The target is a ricin-type beta-trefoil lectin-like domain from Lentzea: MSVTADDFHHIVNTATDKCVDIVNGSTANGARAHQWDCEGDSSQLWASVDLGNGFVQFVNQNSGRCLSLVWGTLIVDQRSCNATDQRQWWQWQPADVFGNLVLVTPPAGGSACLALLPFSNRNGTRIGIADCATTSSQIWHTEQD

The starting design is a 63-residue minibinder: QSPFNSNKAFKDLITRLMKKLKKSGGSPKAKKDYKFLKKMRKKDFDSVTVDEWDEIFDIVADN

Modelled complex:
């Protein structure tokens, strides 16, 4: 399968304008996600792969791995992509009437969302999951480039 | 089945880390980390600071 540069985008926290990034540009399974200034580095670029069921996987350009929940925890990392692993399934959902969006993962009955832990404008703020809520820590959007 | 609960998931994570540290021995760092996690376990999820989360994630990475 061939993936072009137009397939990759940033995942950006709407409140901080910082990007979902894999710590230290790591290619390892289990490398953790954090927010970092959007610099266009391959570790901050993700392809959305439509699973055809209302969910996508996010494939990291640098590692080829997928953004993944570690079951039974608050932790989000990257793992070898597996389209049947619901830990790697994400769905954009409206957070409010103003166009803000959350990213929902199904393993917790659809009530867990991608979140900064906790809200912060700092580079290196950790990314995990929390109860879905319309809050600055959980509102995201995509940006090309 | 219960919906996801951030506070419960947080306390479960902390408890699992504390158990791992107890099994791995009593180095000075392990004792310090255990004491820190004991304090974190008493906190509400929403009260955990950026620096405290950094320390928790570092402990996760080490264990």
């Amino acid at each position: 399968m061939s993936v072009t540069a137009d397939d990759f985008h940033h995942i950006v926290n709407t409140a901080t304008d910082k990007c979902v990034d894999i710590v230290n540009g790591s290619t390892a399974n289990g490398a953790r996600a954090h927010q970092w200034d959007c610099e266009g580095d391959s570790s901050q670029l993700w392809a959305s792969v439509d699973l055809g069921n209302g969910f996508v996987q996010f494939v990291n350009q640098n590692s080829g791995r997928c953004l993944s929940l570690v079951w039974g925890t608050l932790i989000v990392d990257q793992r070898s992509c597996n389209a049947t692993d619901q830990r790697q399934w994400w769905q954009w959902q409206p957070a409010d009437v103003f166009g803000n969006l959350v990213l929902v993962t199904p393993p917790a009955g659809g009530s867990a969302c991608l979140a900064l832990l906790p809200f912060s404008n700092r580079n290196g703020t950790r990314i995990g999951i929390a109860d879905c809520a319309t809050t600055s820590s959980q509102i995201w959007h995509t940006e090309q480039d | 089945q219960s919906p996801f609960n951030s506070n419960k998931a947080f306390k479960d994570l902390i408890t699992r880390l504390m158990k791992k540290l107890k099994k791995s021995g009593g180095s000075p760092k392990a004792k310090k980390d255990y004491k820190f996690l004991k304090k974190m376990r008493k906190k509400d999820f929403d009260s955990v600071t950026v620096d405290e989360w950094d320390e928790i994630f570092d402990i996760v990475a080490d264990n």

The site is mostly loops. It combines nonpolar target residues, including Leu74, Ile75, Ala112, Leu117, Ile129 and Ala130, with the charged Arg32, Arg122, Arg126 and Asp131. The binder meets it with helices 1 and 3 and nearby loops.

Each mutant is compared with the incumbent, the best design so far. All structures and changes in binding are predicted, not measured.

## Mutant 1: W53V/D54S

In binder helix 3, Trp53 rests on target Leu74, Leu117 and Pro118, while Asp54 forms a salt bridge with target Arg126. Does W53V/D54S affect binding?

Result: It doesn't appear to in the model, so the incumbent stays. Val53 meets target Leu117 and Arg126, and Ser54 loses the salt bridge. Binder Phe57 gains contact with target Leu74 and a backbone hydrogen bond to target Arg32, which may compensate.

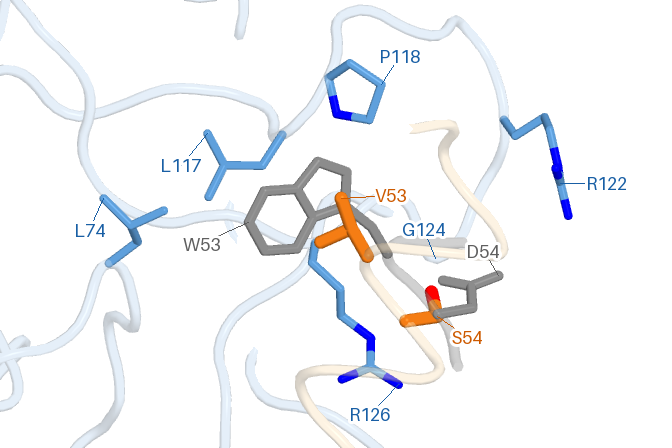
W53V/D54S, with old side chains in gray, new ones in orange, and target residues including Leu74, Leu117 and Arg126 in blue. In every panel, a dashed line is a polar contact in that particular model; some don't hold up in repeat predictions, and the text doesn't count them.

## Mutant 2: F45L/D54W

Binder loop residue Phe45 lies against target Leu74, Leu117 and Ala130, and binder Asp54 pairs with target Arg126. How does binding shift, if at all, with F45L/D54W?

Result: Predicted binding shifts sharply downward. No reliable pose emerges, so contacts cannot tell us whether the smaller leucine, the bulky tryptophan or both are responsible.

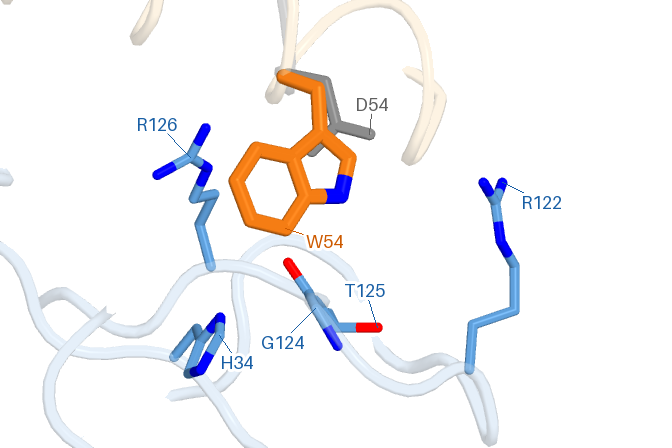
D54W laid onto the incumbent's pose, near target Arg122, Thr125 and Arg126.

## Mutant 3: S6K/A61F

Ser6, in binder helix 1, hydrogen-bonds with target Asp131, while Ala61, in helix 3, grazes target Arg32. Does S6K/A61F tighten or loosen the complex?

Result: It greatly loosens the modelled complex, leaving the binder's placement uncertain. A long lysine may be unable to reproduce serine's close hydrogen bonding, though Phe61 could also contribute.

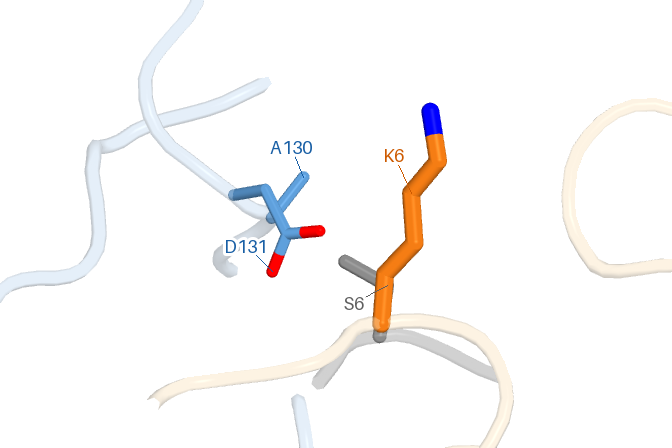
S6K beside target Ala130 and Asp131.

## Mutant 4: P3L/D54N

Pro3, in the binder's opening loop, has no lasting target contact, and Asp54 has its salt bridge to target Arg126. Does P3L/D54N make a difference to binding?

Result: It seems to: predicted binding improves, and this mutant becomes the incumbent. Leu3 brushes target Ala108, Gly109 and Gly110, and the neutral Asn54 lies against target Arg126. That salt bridge looks dispensable, but neither mutation can be credited alone.

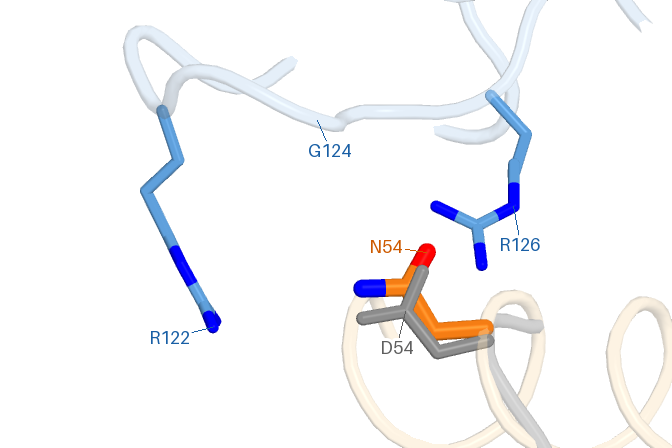
D54N near target Arg122, Gly124 and Arg126.

## Mutant 5: N5K/S6K

Binder loop residue Asn5 skims target Asp131, the hydrogen-bonding partner of binder Ser6. Which way, if either, does N5K/S6K move binding?

Result: Predicted binding falls steeply, with no dependable pose. Lysines beside an aspartate look attractive on paper, but both mutants carrying S6K fare badly, suggesting that hydrogen-bond geometry matters more here than opposite charge.

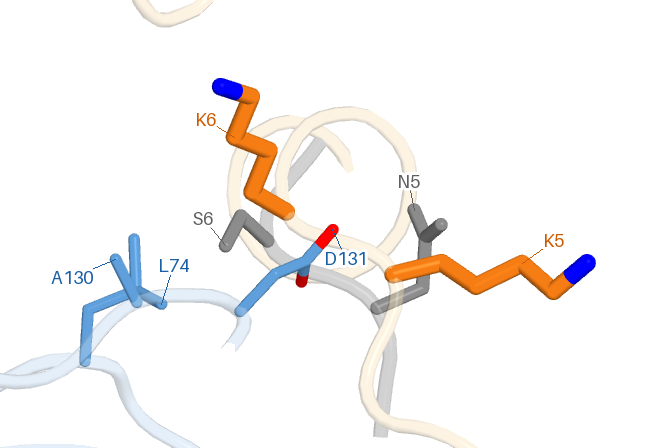
N5K/S6K with target Leu74, Ala130 and Asp131.

## Mutant 6: R16K/F45M

Arg16, in binder helix 1, lightly touches target Gly72 and Thr73. Binder Phe45 covers target Leu74, Leu117 and Ala130. Is the complex tighter or looser with R16K/F45M?

Result: The modelled complex is looser. Lys16 grazes target Gly72, and Met45 retains only target Leu74. A flexible methionine probably covers this patch less well than a broad ring, although the mutations are not tested separately.

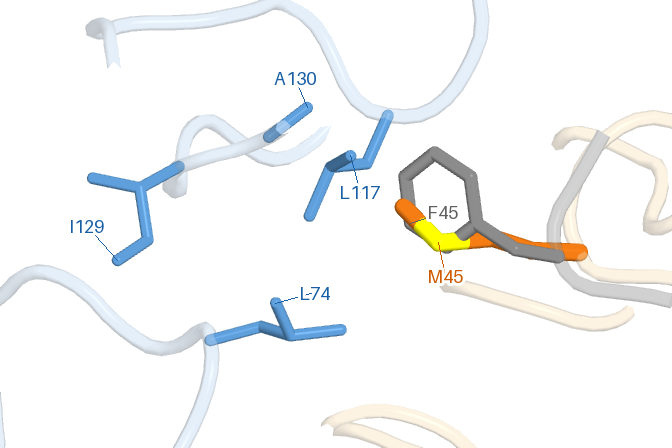
F45M among target Leu74, Leu117, Ile129 and Ala130.

## Mutant 7: L3Y/F4L

In the binder's opening loop, Leu3 brushes target Ala108 through Gly110, and Phe4 nestles among target Leu74, Pro106, Ala112, Ile129 and Ala130. Does L3Y/F4L alter binding?

Result: It seems to: predicted binding weakens. Tyr3 lies on target Gly110 and Ser111. Leu4 gains a backbone hydrogen bond with target Ser111 but loses target Leu74 and Pro106, so the new contacts may not repay the loss of the ring.

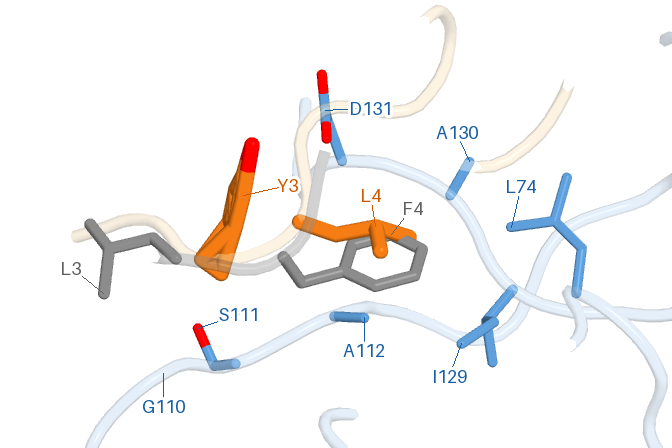
L3Y/F4L near target Gly110, Ser111, Ala112 and Ile129.

## Mutant 8: Q1I/V50I

The binder's terminal Gln1 just reaches target Ala108, and Val50, in helix 3, sits against target Pro118, Ser120 and Arg122. How does binding respond to Q1I/V50I?

Result: It shifts far downward in the prediction. Ile1 has no stable contact, Ile50 trades target Ser120 for Thr125, and binder Asn54 leaves target Arg126. The larger isoleucine might nudge helix 3, but these modest changes do not readily explain so large a drop.

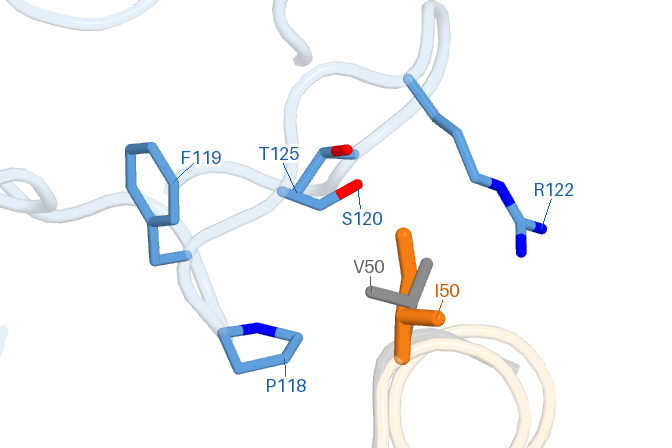
V50I beside target Pro118, Ser120, Arg122 and Thr125.

## Mutant 9: F4K/F10K

Binder Phe4 occupies the nonpolar patch around target Ala112 and Ile129, while Phe10, in helix 1, grazes target Leu74. Does F4K/F10K tighten or loosen the complex?

Result: It loosens the modelled complex severely. Lys10 still grazes target Leu74, but Lys4 gives up all the ring's packing. Backbone hydrogen bonds from binder Lys4 and Asn5 to target Asp131 are apparently a poor substitute for buried nonpolar surface.

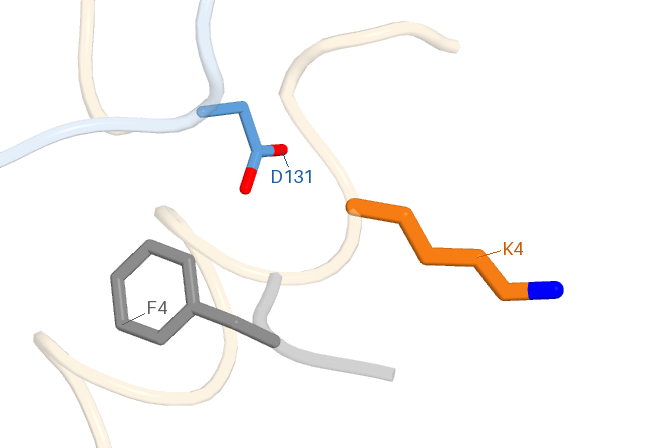
F4K near target Asp131, with the old binder laid onto the new pose.

## Mutant 10: A61D

Ala61, near the end of binder helix 3, makes no persistent target contact in the incumbent. Does A61D affect binding?

Result: It seems to: computed binding improves, making this the incumbent. Asp61 forms salt bridges with target Arg32 and Arg126, although binder Asn54 no longer packs against the latter. This single mutation earns the credit, most likely by placing a negative charge within reach of both arginines.

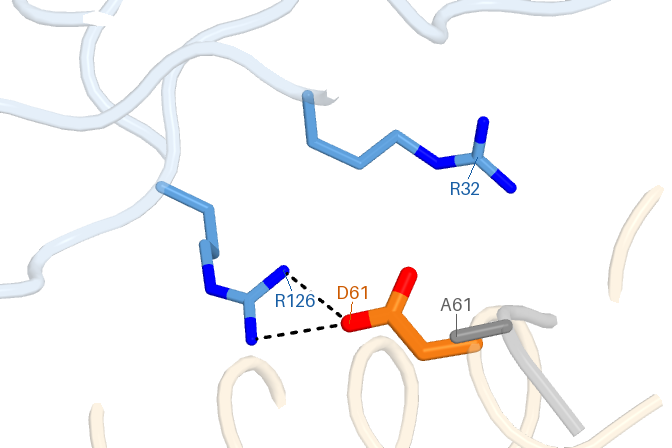
A61D with target Arg32 and Arg126.

## Mutant 11: F4Y/D58E

Binder Phe4 now contacts target Pro106, Ala112, Ile129 and Ala130 and shares a backbone hydrogen bond with target Gly109. Asp58, in binder helix 3, pairs with target Arg126. How does binding shift, if at all, with F4Y/D58E?

Result: Predicted binding hardly shifts, and the incumbent stays. Tyr4 keeps the same contacts, as befits a similar ring. Glu58 loses the salt bridge, perhaps tolerably because binder Asp61 still engages that arginine.

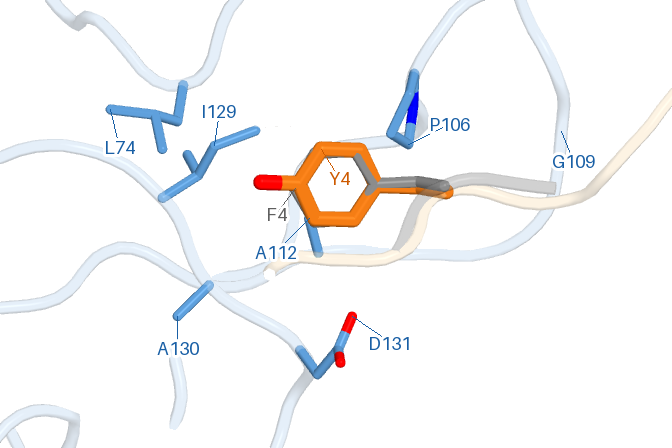
F4Y among target Pro106, Gly109, Ala112 and Ile129.

## Mutant 12: F4L

Binder Phe4 still spans the patch from target Pro106 to Ala112, Ile129 and Ala130. Does F4L alone tighten or loosen the complex?

Result: The modelled complex becomes much looser. Leu4 loses target Pro106, its backbone hydrogen bond moves from target Gly109 to Ser111, and binder Leu3 slips off target Gly109. Being nonpolar is apparently not enough; the position seems to need an aromatic ring's reach and shape.

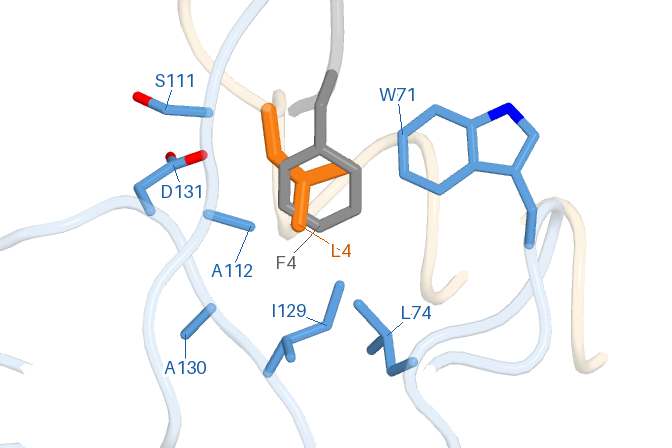
F4L among target Ser111, Ala112, Ile129 and Ala130.

## Mutant 13: T49D/V60L

Binder loop residue Thr49 skims target Pro118, and Val60, in helix 3, leans on target Ile75. Does T49D/V60L change binding?

Result: It seems to: predicted binding improves, and both mutations pass into the incumbent. Asp49 remains marginal, while Leu60 reaches target Arg32 as well as Ile75. The longer side chain is a plausible cause, though this pair does not isolate it.

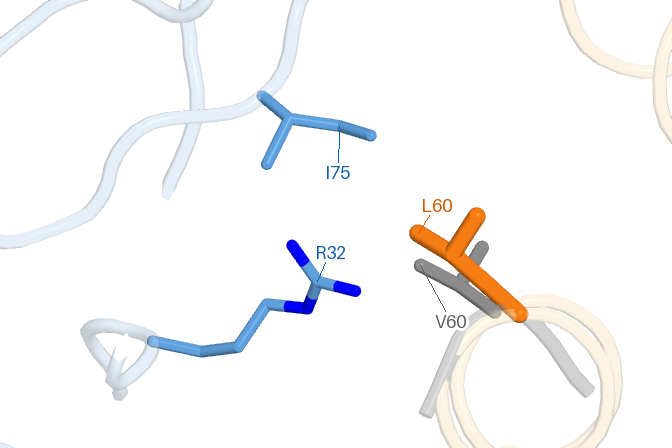
V60L beside target Arg32 and Ile75.

## Mutant 14: F4L/F57Q

Binder Phe4 holds its patch around target Ala112, and Phe57, in helix 3, lies against target Arg32, Ile75, Leu117 and Arg126. Where does F4L/F57Q take binding?

Result: Far downward in the model, with no trustworthy pose. F4L alone is already very costly, so we cannot tell how much the polar Gln57 adds.

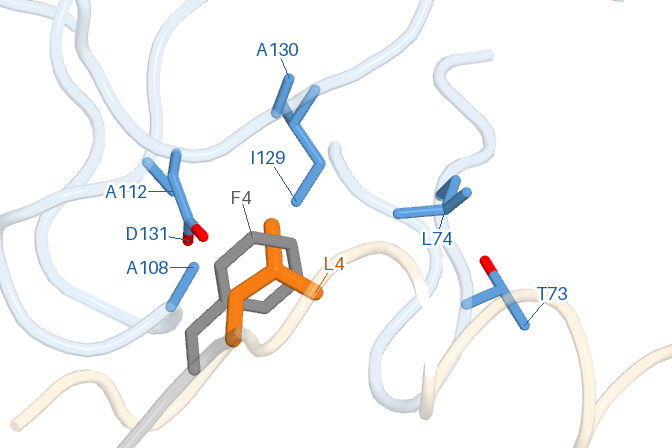
F4L near target Leu74, Ala112, Ile129 and Ala130.

## Mutant 15: N5F/D61E

Binder Asn5 lightly touches target Asp131, and binder Asp61 bridges target Arg32 and Arg126. Is the complex tighter or looser with N5F/D61E?

Result: It is predicted to be far looser. Glu61 keeps the salt bridges, and Phe5 settles on target Ile129 and Asp131. However, binder Phe4 loses target Ala112 and Ile129, and binder Leu3 loses target Gly109. The new ring may be displacing its neighbour, though a cost from Glu61 cannot be excluded.

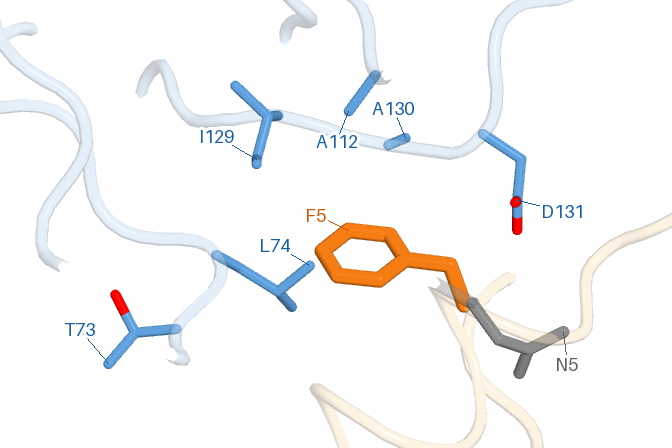
N5F near target Ala112, Ile129 and Asp131.

## Mutant 16: L13N/N54D

Leu13, in binder helix 1, grazes target Leu74 and Ile75. Binder Asn54 skirts target Arg122, Gly124, Thr125 and Arg126. Does L13N/N54D affect binding?

Result: It seems to: predicted binding weakens. Asn13 hydrogen-bonds to the backbone of target Gly72 and meets target Thr73, but Asp54 does not recover its salt bridge. Target Leu74 exchanges binder Trp53 for Phe4 and Phe10. These mixed changes give no clear cause.

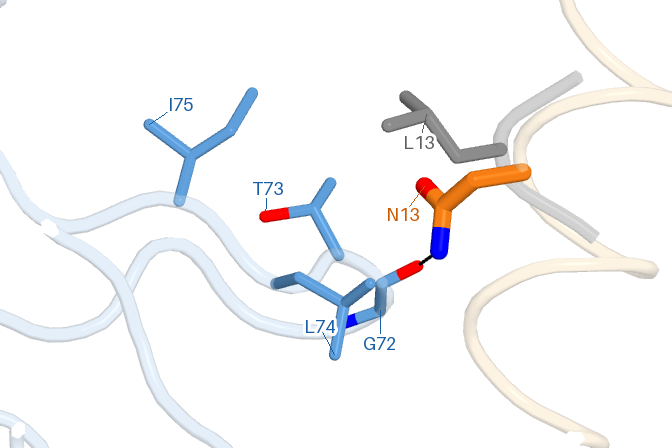
L13N beside target Gly72, Thr73, Leu74 and Ile75.

## Mutant 17: D49S

Binder loop residue Asp49 makes only glancing contact with target Pro118. How does binding shift, if at all, with D49S?

Result: It doesn't shift appreciably in the model, so the incumbent stays. Ser49 is just as peripheral. The charge here seems unimportant, which points toward V60L as the likelier source of the T49D/V60L gain.

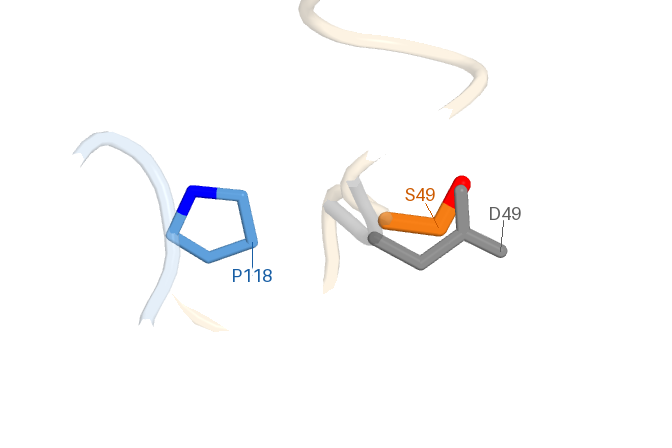
D49S beside target Pro118.

## What this target wants

The best design carries P3L/T49D/D54N/V60L/A61D and is predicted to bind far better than the start: QSLFNSNKAFKDLITRLMKKLKKSGGSPKAKKDYKFLKKMRKKDFDSVDVDEWNEIFDILDDN

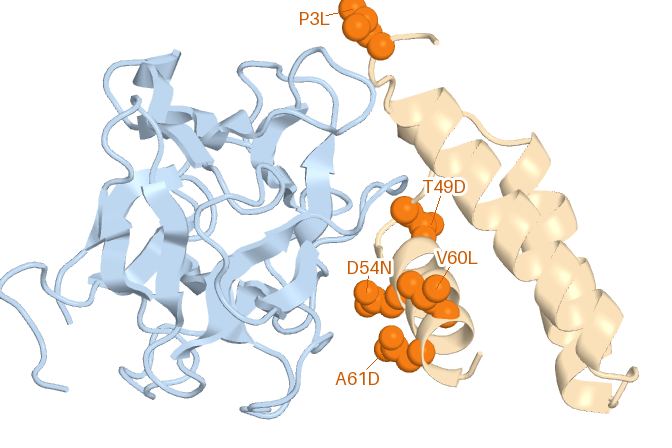
The final complex, with the target pale blue, the binder pale orange, and side chains that differ from the start as orange spheres.

The predictions favor an aromatic ring, phenylalanine or apparently tyrosine, at binder position 4, against target Pro106, Ala112, Ile129 and Ala130. They also favor aspartate at position 61, paired with target Arg32 and Arg126. Single mutations support both Phe4 and Asp61.

Paired mutations suggest keeping binder Ser6 for hydrogen bonds to target Asp131, Phe45 over target Leu74, Leu117 and Ala130, and Leu60 against target Arg32 and Ile75. Binder Leu3 and Asn54 are favored as a pair. Along helix 3, Val50, Trp53 and Phe57 supply packing, and Asp51 and Asp58 pair with target arginines, although positions 53 and 58 appear to tolerate change, as does the peripheral 49.

The predictions argue against leucine at binder position 4 and, less directly, against lysine at 4 or 6, a competing ring at 5, a nonaromatic residue at 45, and extra bulk at 50 or 54.